User: What is the target?

Model: Deoxyuridine 5'-triphosphate nucleotidohydrolase, an enzyme that hydrolyses dUTP, from the TACK group of archaea. The site combines strands, a short helical stretch and loops, including the start of the chain.

User: The target sequence is: MIITGMKAYRMGIVENLISPELQIQPAGIELTLNSVWRFMSSGTIDFTNKHRVIPNAEQIPFDDEGKVHLERGAYKIVYNEIVKMPKNMIAIGLPRSSLLRCGATIHTALWDPGYIGRSESLLYVYNEHGITLYRNARIIQLIFIELEEEPHKTYEGRYQKENIDLS

The starting design, a 64-residue minibinder, is: RRFGNLSDENIRKLAEIFMNKYEGLDTEEIYFLAAQLLQHFPEDDRARLSALIEDEIEEREAKQ

The predicted pose of the binder on its target:
């Protein structure tokens, strides 16, 4: 069952909203931009994660006006909000239409049951003229879907409680 | 499989949410976004969801 944004909020699935009035949508909750990061090294992906290497990243600071201009390319972004997924739910993310109309989008994984963290997404800027993003820009809307039963596995991966201590 | 198949009701609701959120985008943009959405789902869910999205795109184009 897909639940409403208000129900997800009352259940405590998403914490640290900048503005519940703006971010709680009929069908979900929006996440806001905390930080943008440039990839600084190569990565490695394998079958068992035995050789997995996640790239280093360097933060691109917002300017005095609280904005950053990004050229065409790939970036890691971190959201302000903390997501605490129930063990019987998944979430999917839909990027804002305004982001797409600026020639950029979000590529993200599915939010697994039991995941807890301040989430990250891959931002790709396709627009050759770039994009300007403000601190706390609304980026993505999460849709929350109840599973019929609790899965045999819940999230116990490397990224559990990721970025929670960022300020 | 990480989760069970979604009900027909959930599939219809998800298709509705998707198509309403991206109202005003052209057909190519909607297909691109649909491909990104569909990759999250098992085969049966993907087939049902893609069919509803395609039907809505065709319905909107017929009204132009």
């Amino acid at each position: 069952m897909i639940i409403t944004g208000m129900k997800a909020y009352r259940m405590g699935i998403v914490e640290n909203l900048i503005s519940p009035e703006l971010q709680i949508q009929p069908a979900g909750i929006e996440l806001t931009l905390n930080s943008v990061w440039r990839f600084m090294s190569s990565g490695t992906i394998d079958f068992t994660n035995k050789h997995r290497v996640i790239p280093n990243a360097e933060q691109i600071p917002f300017d005095d006006e609280g904005k950053v201009h990004l050229e065409r390319g790939a970036y890691k972004i971190v959201y302000n909000e903390i997501v605490k997924m129930p063990k019987n739910m998944i979430a999917i993310g839909l990027p804002r239409s305004s982001l797409l109309r600026c020639g950029a989008t979000i590529h993200t994984a599915l939010w697994d049951p039991g995941y807890i963290g301040r989430s990250e997404s891959l931002l790709y800027v396709y627009n050759e003229h770039g994009i300007t993003l403000y601190r706390n820009a609304r980026i993505i809307q999460l849709i929350f879907i109840e599973l019929e039963e609790e899965p045999h596995k819940t999230y116990e991966g490397r990224y559990q409680k990721e970025n929670i201590d960022l300020s | 499989r990480r989760f069970g198949n979604l009900s027909d009701e959930n599939i219809r609701k998800l298709a509705e949410i998707f198509m309403n959120k991206y109202e005003g985008l052209d057909t190519e943009e909607i297909y691109f976004l649909a491909a990104q959405l569909l990759q999250h789902f098992p085969e049966d869910d993907r087939a049902r969801l893609s069919a509803l999205i395609e039907d809505e795109i065709e319905e909107r184009e017929a009204k132009q």

How should I read the comparisons?

Model: Each candidate carries binder mutations and is compared with the baseline, the best design so far. All structures and outcomes are computed, not measured in a lab.

User: With leucine 14 to isoleucine and tyrosine 22 to arginine, is predicted binding stronger or weaker?

Model: Much weaker, with no reliable placement on the target. In the baseline, Leu14 in helix 1 rests against the target's Ile92. Tyr22 hydrogen-bonds to the target's Pro95 backbone and lies against Ser97 and Leu100. Arginine may suit that partly greasy spot poorly, but either mutation could be responsible.

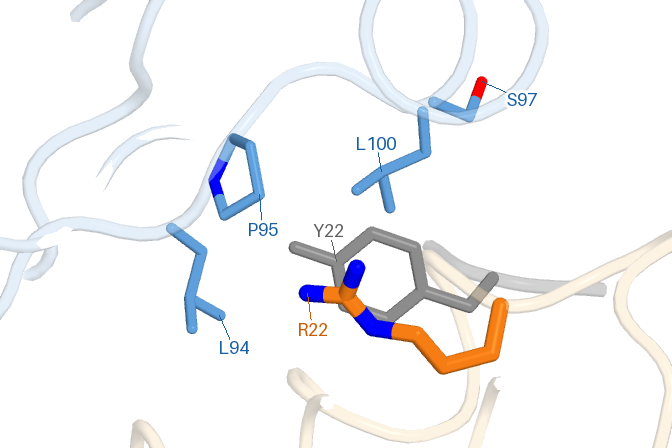
Tyrosine 22 to arginine near target Leu94, Pro95, Ser97 and Leu100, with the old side chain gray, the new one orange and target residues blue. The close-ups each come from a single predicted structure, whose polar contacts are dashed; the discussion ignores those that don't recur across predictions.

User: Summarise the modelled consequence of tyrosine 22 to tryptophan.

Model: Greatly reduced predicted binding, and no trustworthy pose. Tryptophan is aromatic but bulkier and lacks the hydroxyl, so it probably cannot reproduce tyrosine's fit and bond to the target's Pro95.

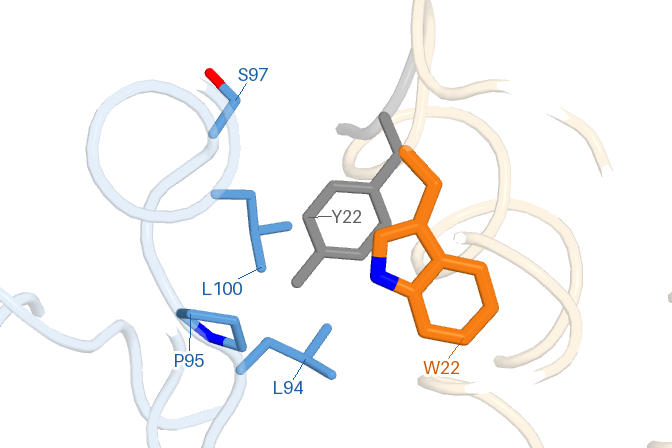
Tyrosine 22 to tryptophan, with target Leu94, Pro95, Ser97 and Leu100.

User: Consider phenylalanine 3 to asparagine, aspartate 26 to proline and alanine 47 to arginine. Do they raise, lower or preserve predicted binding?

Model: They roughly preserve it, so the baseline stays. Loop residue Phe3 lies against the target's Ile90, Leu110 and Leu147, which asparagine leaves. Positions 26, in a loop, and 47, in helix 3, make no lasting contact either way. Binder Phe32 gains the target's His107 while Tyr22 loses Ser97. Phe3 seems dispensable in this combination.

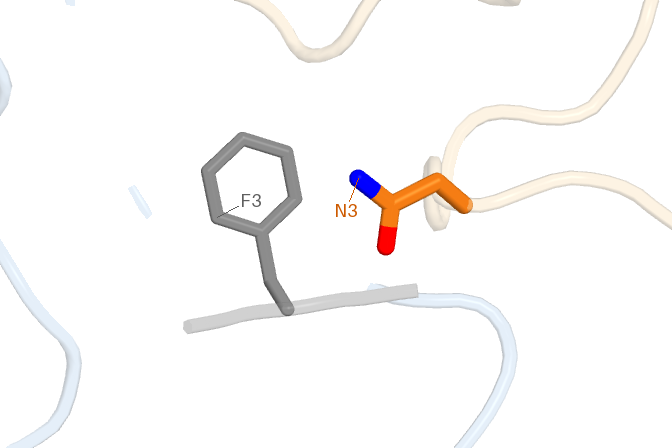
Phenylalanine 3 to asparagine, with the old binder laid onto the new pose and no target residue near enough to draw.

User: Does phenylalanine 32 to serine make a better or worse predicted binder?

Model: Neither; it stays comparable and is not kept. Phe32, in helix 2, only grazes the target's His107 and Tyr126, and serine makes no regular contact, so there seems little to lose.

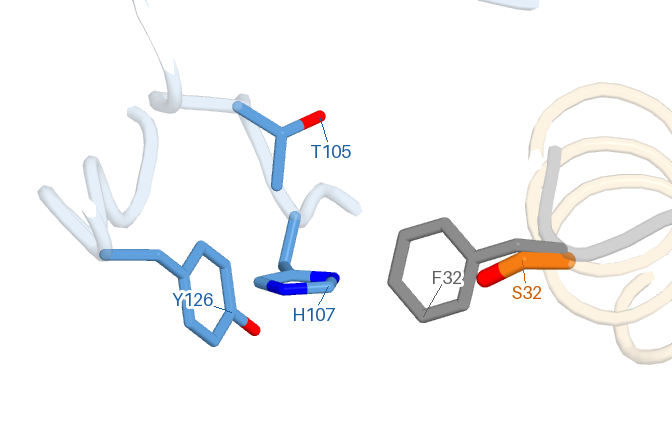
Phenylalanine 32 to serine, with target Thr105, His107 and Tyr126.

User: Is binding expected to be stronger or weaker with leucine 25 to methionine and leucine 37 to methionine?

Model: About equal, so neither is kept. Loop position 25 shifts from the target's Arg101 to Leu100. Position 37, in helix 2, goes from brushing the target's Ile92 and Leu94 to resting on Leu94. Helix 1 gains contact with target Ile2 and Leu94, while binder Leu33, His40 and Phe41 lose theirs with Leu100, Ala109 and Ile92, respectively. The flexible methionines seem merely to redistribute hydrophobic contact.

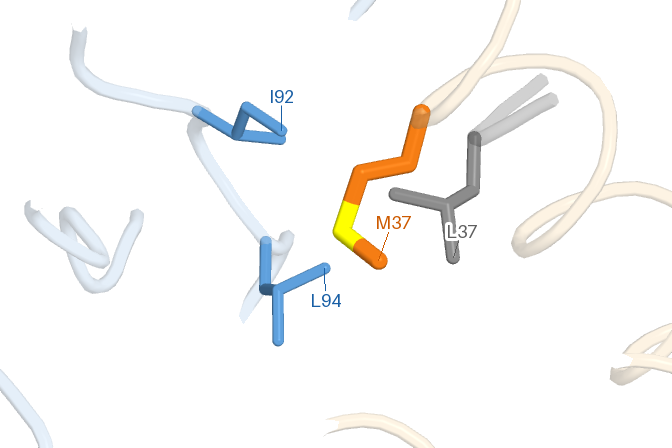
Leucine 37 to methionine, with target Ile92 and Leu94.

User: What is the predicted consequence of lysine 13 to arginine?

Model: Essentially unaltered binding, and the baseline holds. In helix 1, lysine just reaches the target's Ile2, and arginine leans on it more fully. Both are long and positive, which may explain the small difference.

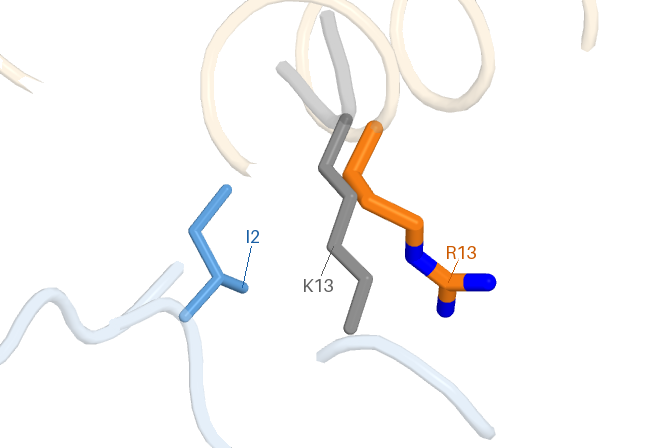
Lysine 13 to arginine, with target Ile2.

User: Take arginine 2 to proline with tyrosine 22 to arginine. Do they raise, lower or preserve modelled binding?

Model: They lower it sharply, leaving the pose uncertain. Proline cannot make the salt bridge from loop residue Arg2 to the target's Asp112, and the Tyr22 ring beside the target's Leu100 is gone too. Their effects cannot be separated.

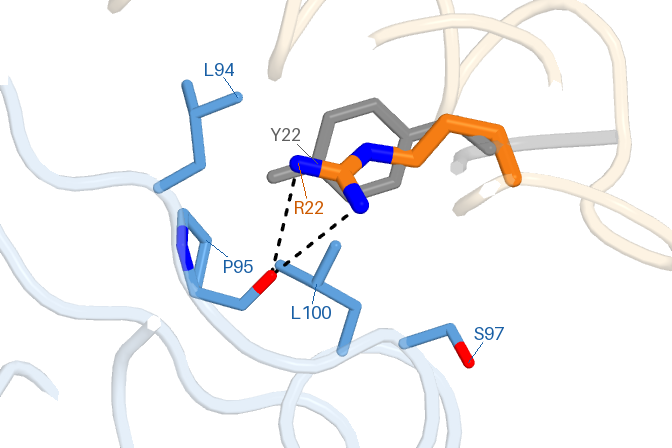
Tyrosine 22 to arginine, with target Leu94, Pro95, Ser97 and Leu100.

User: Is the predicted binder better or worse with phenylalanine 41 to glutamate?

Model: Far worse, with no dependable pose. Phe41, in the loop after helix 2, sits against the target's Ile92. A carboxylate there would probably lose water without finding a polar partner, and losing the ring might also loosen the binder's fold.

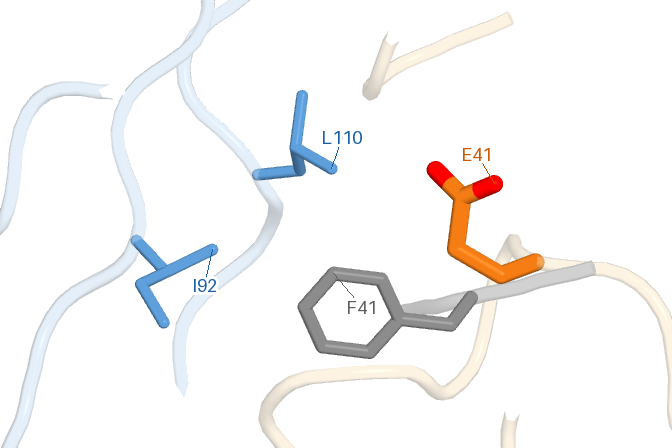
Phenylalanine 41 to glutamate, with the variant laid onto the earlier design's pose beside target Ile92 and Leu110.

User: Stronger or weaker in the predictions: tyrosine 22 to arginine with histidine 40 to glutamine?

Model: Much weaker, and the binder cannot be placed with confidence. Besides Tyr22, this replaces the His40 ring in helix 2, which covers the target's Ala109 and Leu110. Arg22 recurs in candidates that fare this badly, making it the likely cause, though it never appears alone.

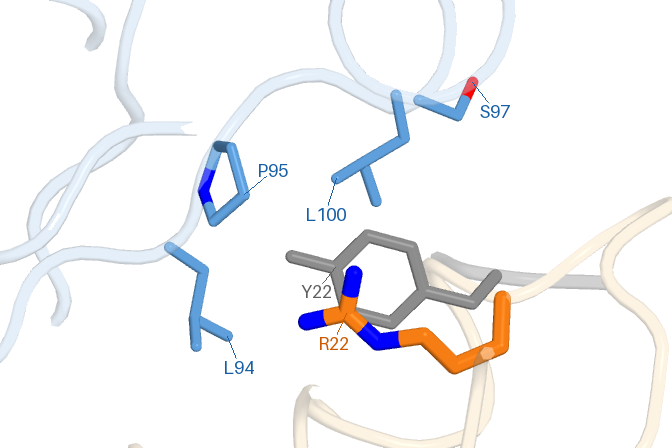
Tyrosine 22 to arginine, with target Leu94, Pro95, Ser97 and Leu100.

User: Summarise the computed effect of arginine 1 to glutamine with asparagine 10 to histidine.

Model: Greatly reduced predicted binding, without a settled pose. Arg1, at the binder's tip, has no lasting contact. Asn10, in helix 1, touches the target's Met1 and hydrogen-bonds to its Ile2 backbone. A larger ring may not fit there, although the mutation is not isolated.

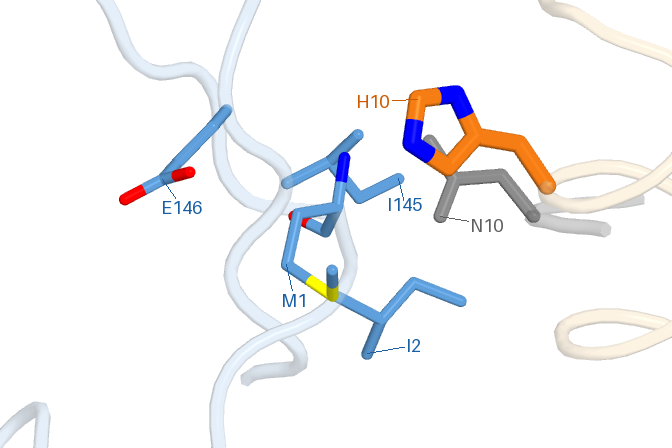
Asparagine 10 to histidine, with target Met1, Ile2, Ile145 and Glu146.

User: Consider leucine 33 to glutamate. Does it raise, lower or preserve predicted binding?

Model: It raises it, and this becomes the baseline. Leu33, in helix 2, rests against the target's Leu100. Glutamate keeps that contact and adds a hydrogen bond to the target's Thr105, while binder Phe32 settles against His107. Its carbon stem apparently serves the greasy neighbour and its tip the polar one.

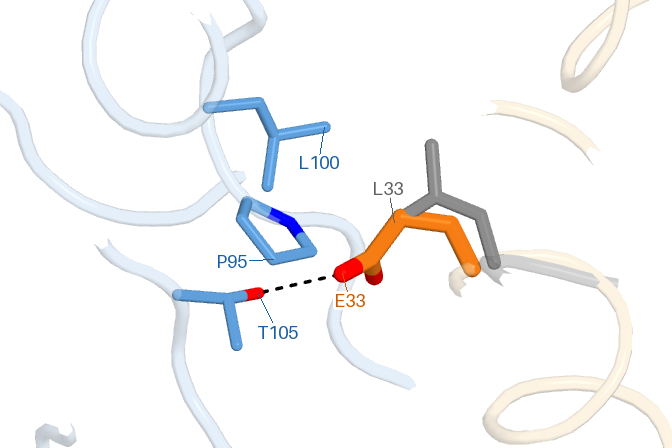
Leucine 33 to glutamate, with target Pro95, Leu100 and Thr105.

User: Do glycine 4 to phenylalanine, lysine 21 to histidine and glutamate 29 to methionine give a better or worse predicted binder?

Model: A better one, and all are carried forward. Where glycine had no steady contact, loop residue Phe4 covers the target's hydrophobic Ile90, Leu110 and Leu147, while binder Phe3 leaves Leu110. In helix 1, His21 keeps lysine's contact with the target's Leu94 and bond to Gln141, now also lying against Gln141 and bonding to the Pro95 backbone. Position 29, in helix 2, only skims the target's Leu100 either way. Either new ring could help, but neither is isolated.

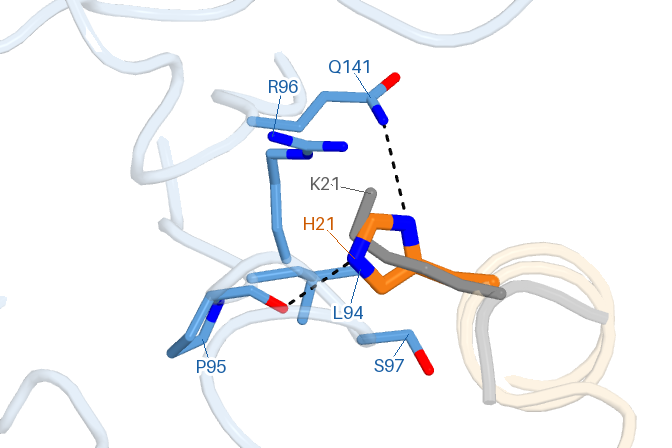
Lysine 21 to histidine, with target Leu94, Pro95, Arg96, Ser97 and Gln141.

User: With asparagine 10 to threonine and glutamine 36 to lysine, is modelled binding stronger or weaker?

Model: Stronger, so both join the baseline. Thr10 reverses asparagine's arrangement, bonding to the target's Met1 backbone and touching Ile2. In helix 2, Gln36 bonds to the target's His107; the longer lysine lies along that ring and bonds to Thr105 and the Ile106 backbone. Binder Phe3 loses the target's Pro151. Lysine's reach may help, though credit belongs to the pair.

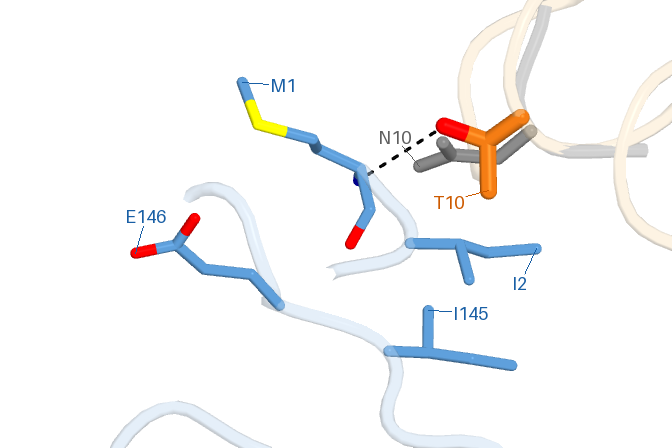
Asparagine 10 to threonine, with target Met1, Ile2, Ile145 and Glu146.

User: What is the predicted consequence of tyrosine 22 to tryptophan on this baseline?

Model: Reduced binding, so tyrosine stays. Tryptophan loses the target's Pro95 bond and Ser97 contact and only brushes Leu94 and Leu100. Binder His21 loses its bond to the Leu94 backbone and its close fit against Gln141, and Leu37 leaves Ile92. New contacts from binder Leu14, Phe18 and Met29 apparently cannot compensate.

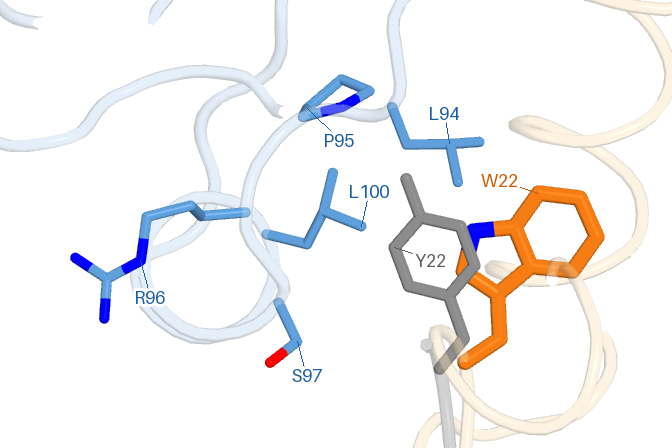
Tyrosine 22 to tryptophan, with target Leu94, Pro95, Arg96, Ser97 and Leu100.

User: Do threonine 27 to serine and histidine 40 to leucine raise, lower or preserve expected binding?

Model: They roughly preserve it and are not adopted. Position 27, in helix 2, stays clear of the target. Leu40 covers the target's Ala109 and Leu110 as histidine does, and binder Phe41 regains Ile92. That nonpolar surface seems to accept either side chain.

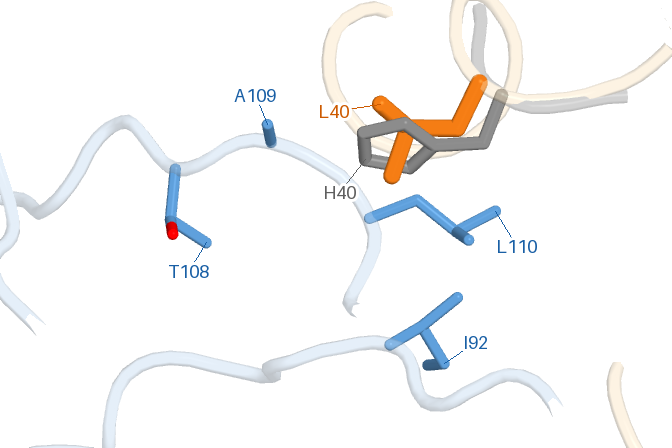
Histidine 40 to leucine, with target Ile92, Thr108, Ala109 and Leu110.

User: Is the predicted binder better or worse with lysine 13 to aspartate, tyrosine 22 to tryptophan and threonine 27 to serine?

Model: Worse, so the baseline stands. Lys13 now rests on the target's Ile2, which the short aspartate hardly reaches. Trp22 again loses the Pro95 bond, and Ser27 stays away from the target. Binder Leu6, Thr10 and Ile17 lose hydrophobic contacts, while Phe3, Leu14 and Phe18 gain some. Tryptophan hurts by itself, so it could account for the decline.

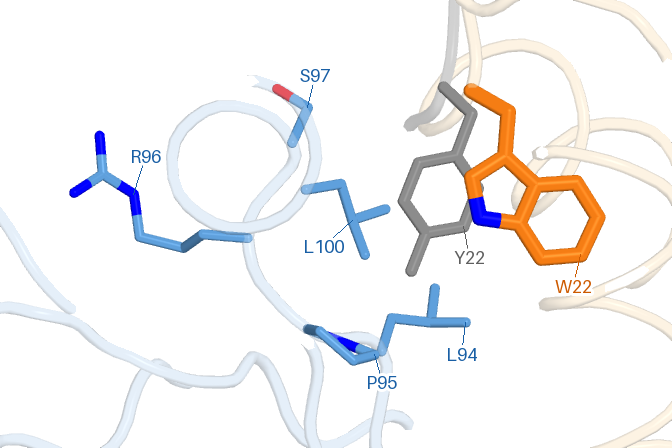
Tyrosine 22 to tryptophan, with target Leu94, Pro95, Arg96, Ser97 and Leu100.

User: Stronger or weaker predicted binding from lysine 13 to methionine, isoleucine 17 to leucine and leucine 25 to glutamate?

Model: Weaker; none is kept. Met13 still meets the target's Ile2. In helix 1, Leu17 keeps the target's Ile2 and Ala27 but loses Ile143. Glu25 trades the target's Leu100 for Ser97 and a salt bridge with Arg101. Binder Met29 and Phe41 gain contacts, but Leu6 loses one, and hydrogen bonds from His21 to the Leu94 backbone and from the Glu23 backbone to Arg101 disappear. An exposed salt bridge may not repay those losses, but no single cause is isolated.

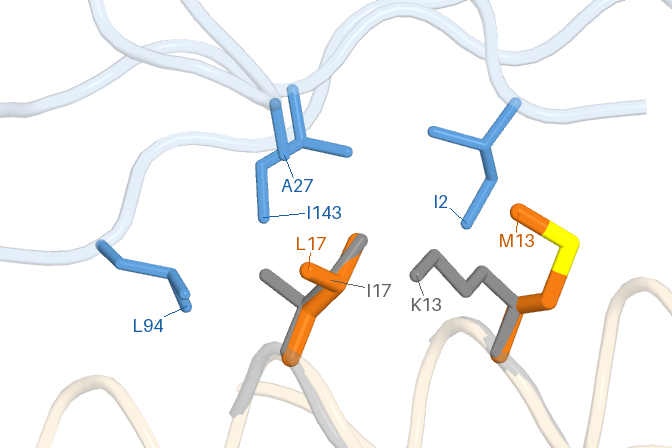
Isoleucine 17 to leucine and lysine 13 to methionine, with target Ile2, Ala27, Leu94 and Ile143.

User: Summarise the modelled effect of arginine 2 to glutamate, phenylalanine 4 to tyrosine and threonine 10 to asparagine.

Model: Predicted binding is about unaltered, so the baseline remains. Position 2 leaves the target's Leu110 and only grazes His152. Tyr4 keeps phenylalanine's contacts, adds the target's Pro113 and Pro151, and hydrogen-bonds to Asp112. Asn10 gives up the target's Ile2, touches Met1 and Ile145, and bonds to the Met1 and Glu146 backbones. Binder Leu6 loses Ile145. Gains and losses may cancel.

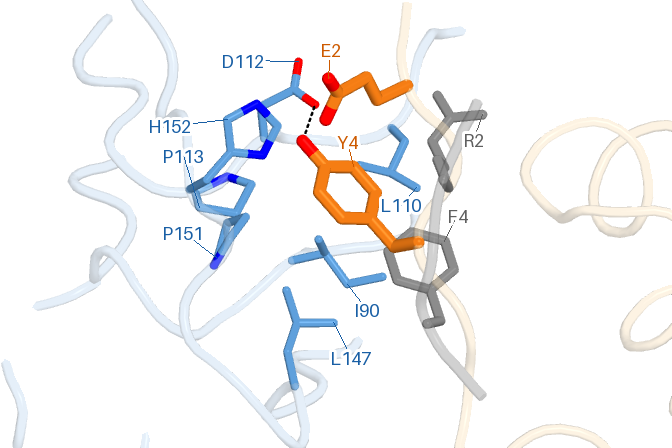
Phenylalanine 4 to tyrosine and arginine 2 to glutamate, with target Ile90, Leu110, Asp112, Pro113, Leu147, Pro151 and His152.

User: Which design is best overall?

Model: The one carrying Phe4, Thr10, His21, Met29, Glu33 and Lys36. It is predicted to bind far better than the start, with a confidently modelled interface.

Its sequence is: RRFFNLSDETIRKLAEIFMNHYEGLDTEMIYFEAAKLLQHFPEDDRARLSALIEDEIEEREAKQ

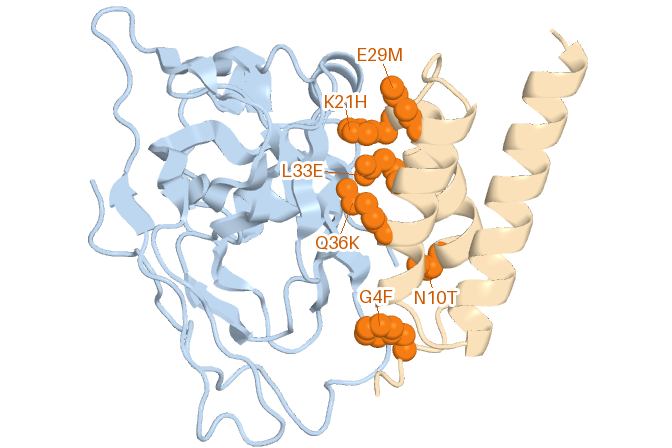
The whole final complex, with the target pale blue, the binder pale orange and side chains that differ from the start as orange spheres.

User: What does this target want from a binder?

Model: The predictions favor hydrophobic cover combined with well-placed hydrogen bonds. Binder Tyr22 bonds to the target's Pro95 backbone and lies against Leu100, with His21 beside it bonding to backbone and Gln141. Glu33, the only gain from a lone mutation, reaches the target's Thr105, as does Lys36.

With less certain individual credit, they favor an aromatic ring at binder position 4 over the target's Ile90, Leu110 and Leu147, a compact hydrogen-bonding residue at 10, and nonpolar residues at 14, 17, 25 and 37. Binder position 40 accepts histidine or leucine, position 13 lysine or arginine, and position 32 even serine.

They disfavor tryptophan at 22 and glutamate at 41 and, on evidence from combinations only, arginine at 22 and histidine at 10. Charged side chains seem best placed where a polar target group can meet them without costing nearby hydrophobic contact.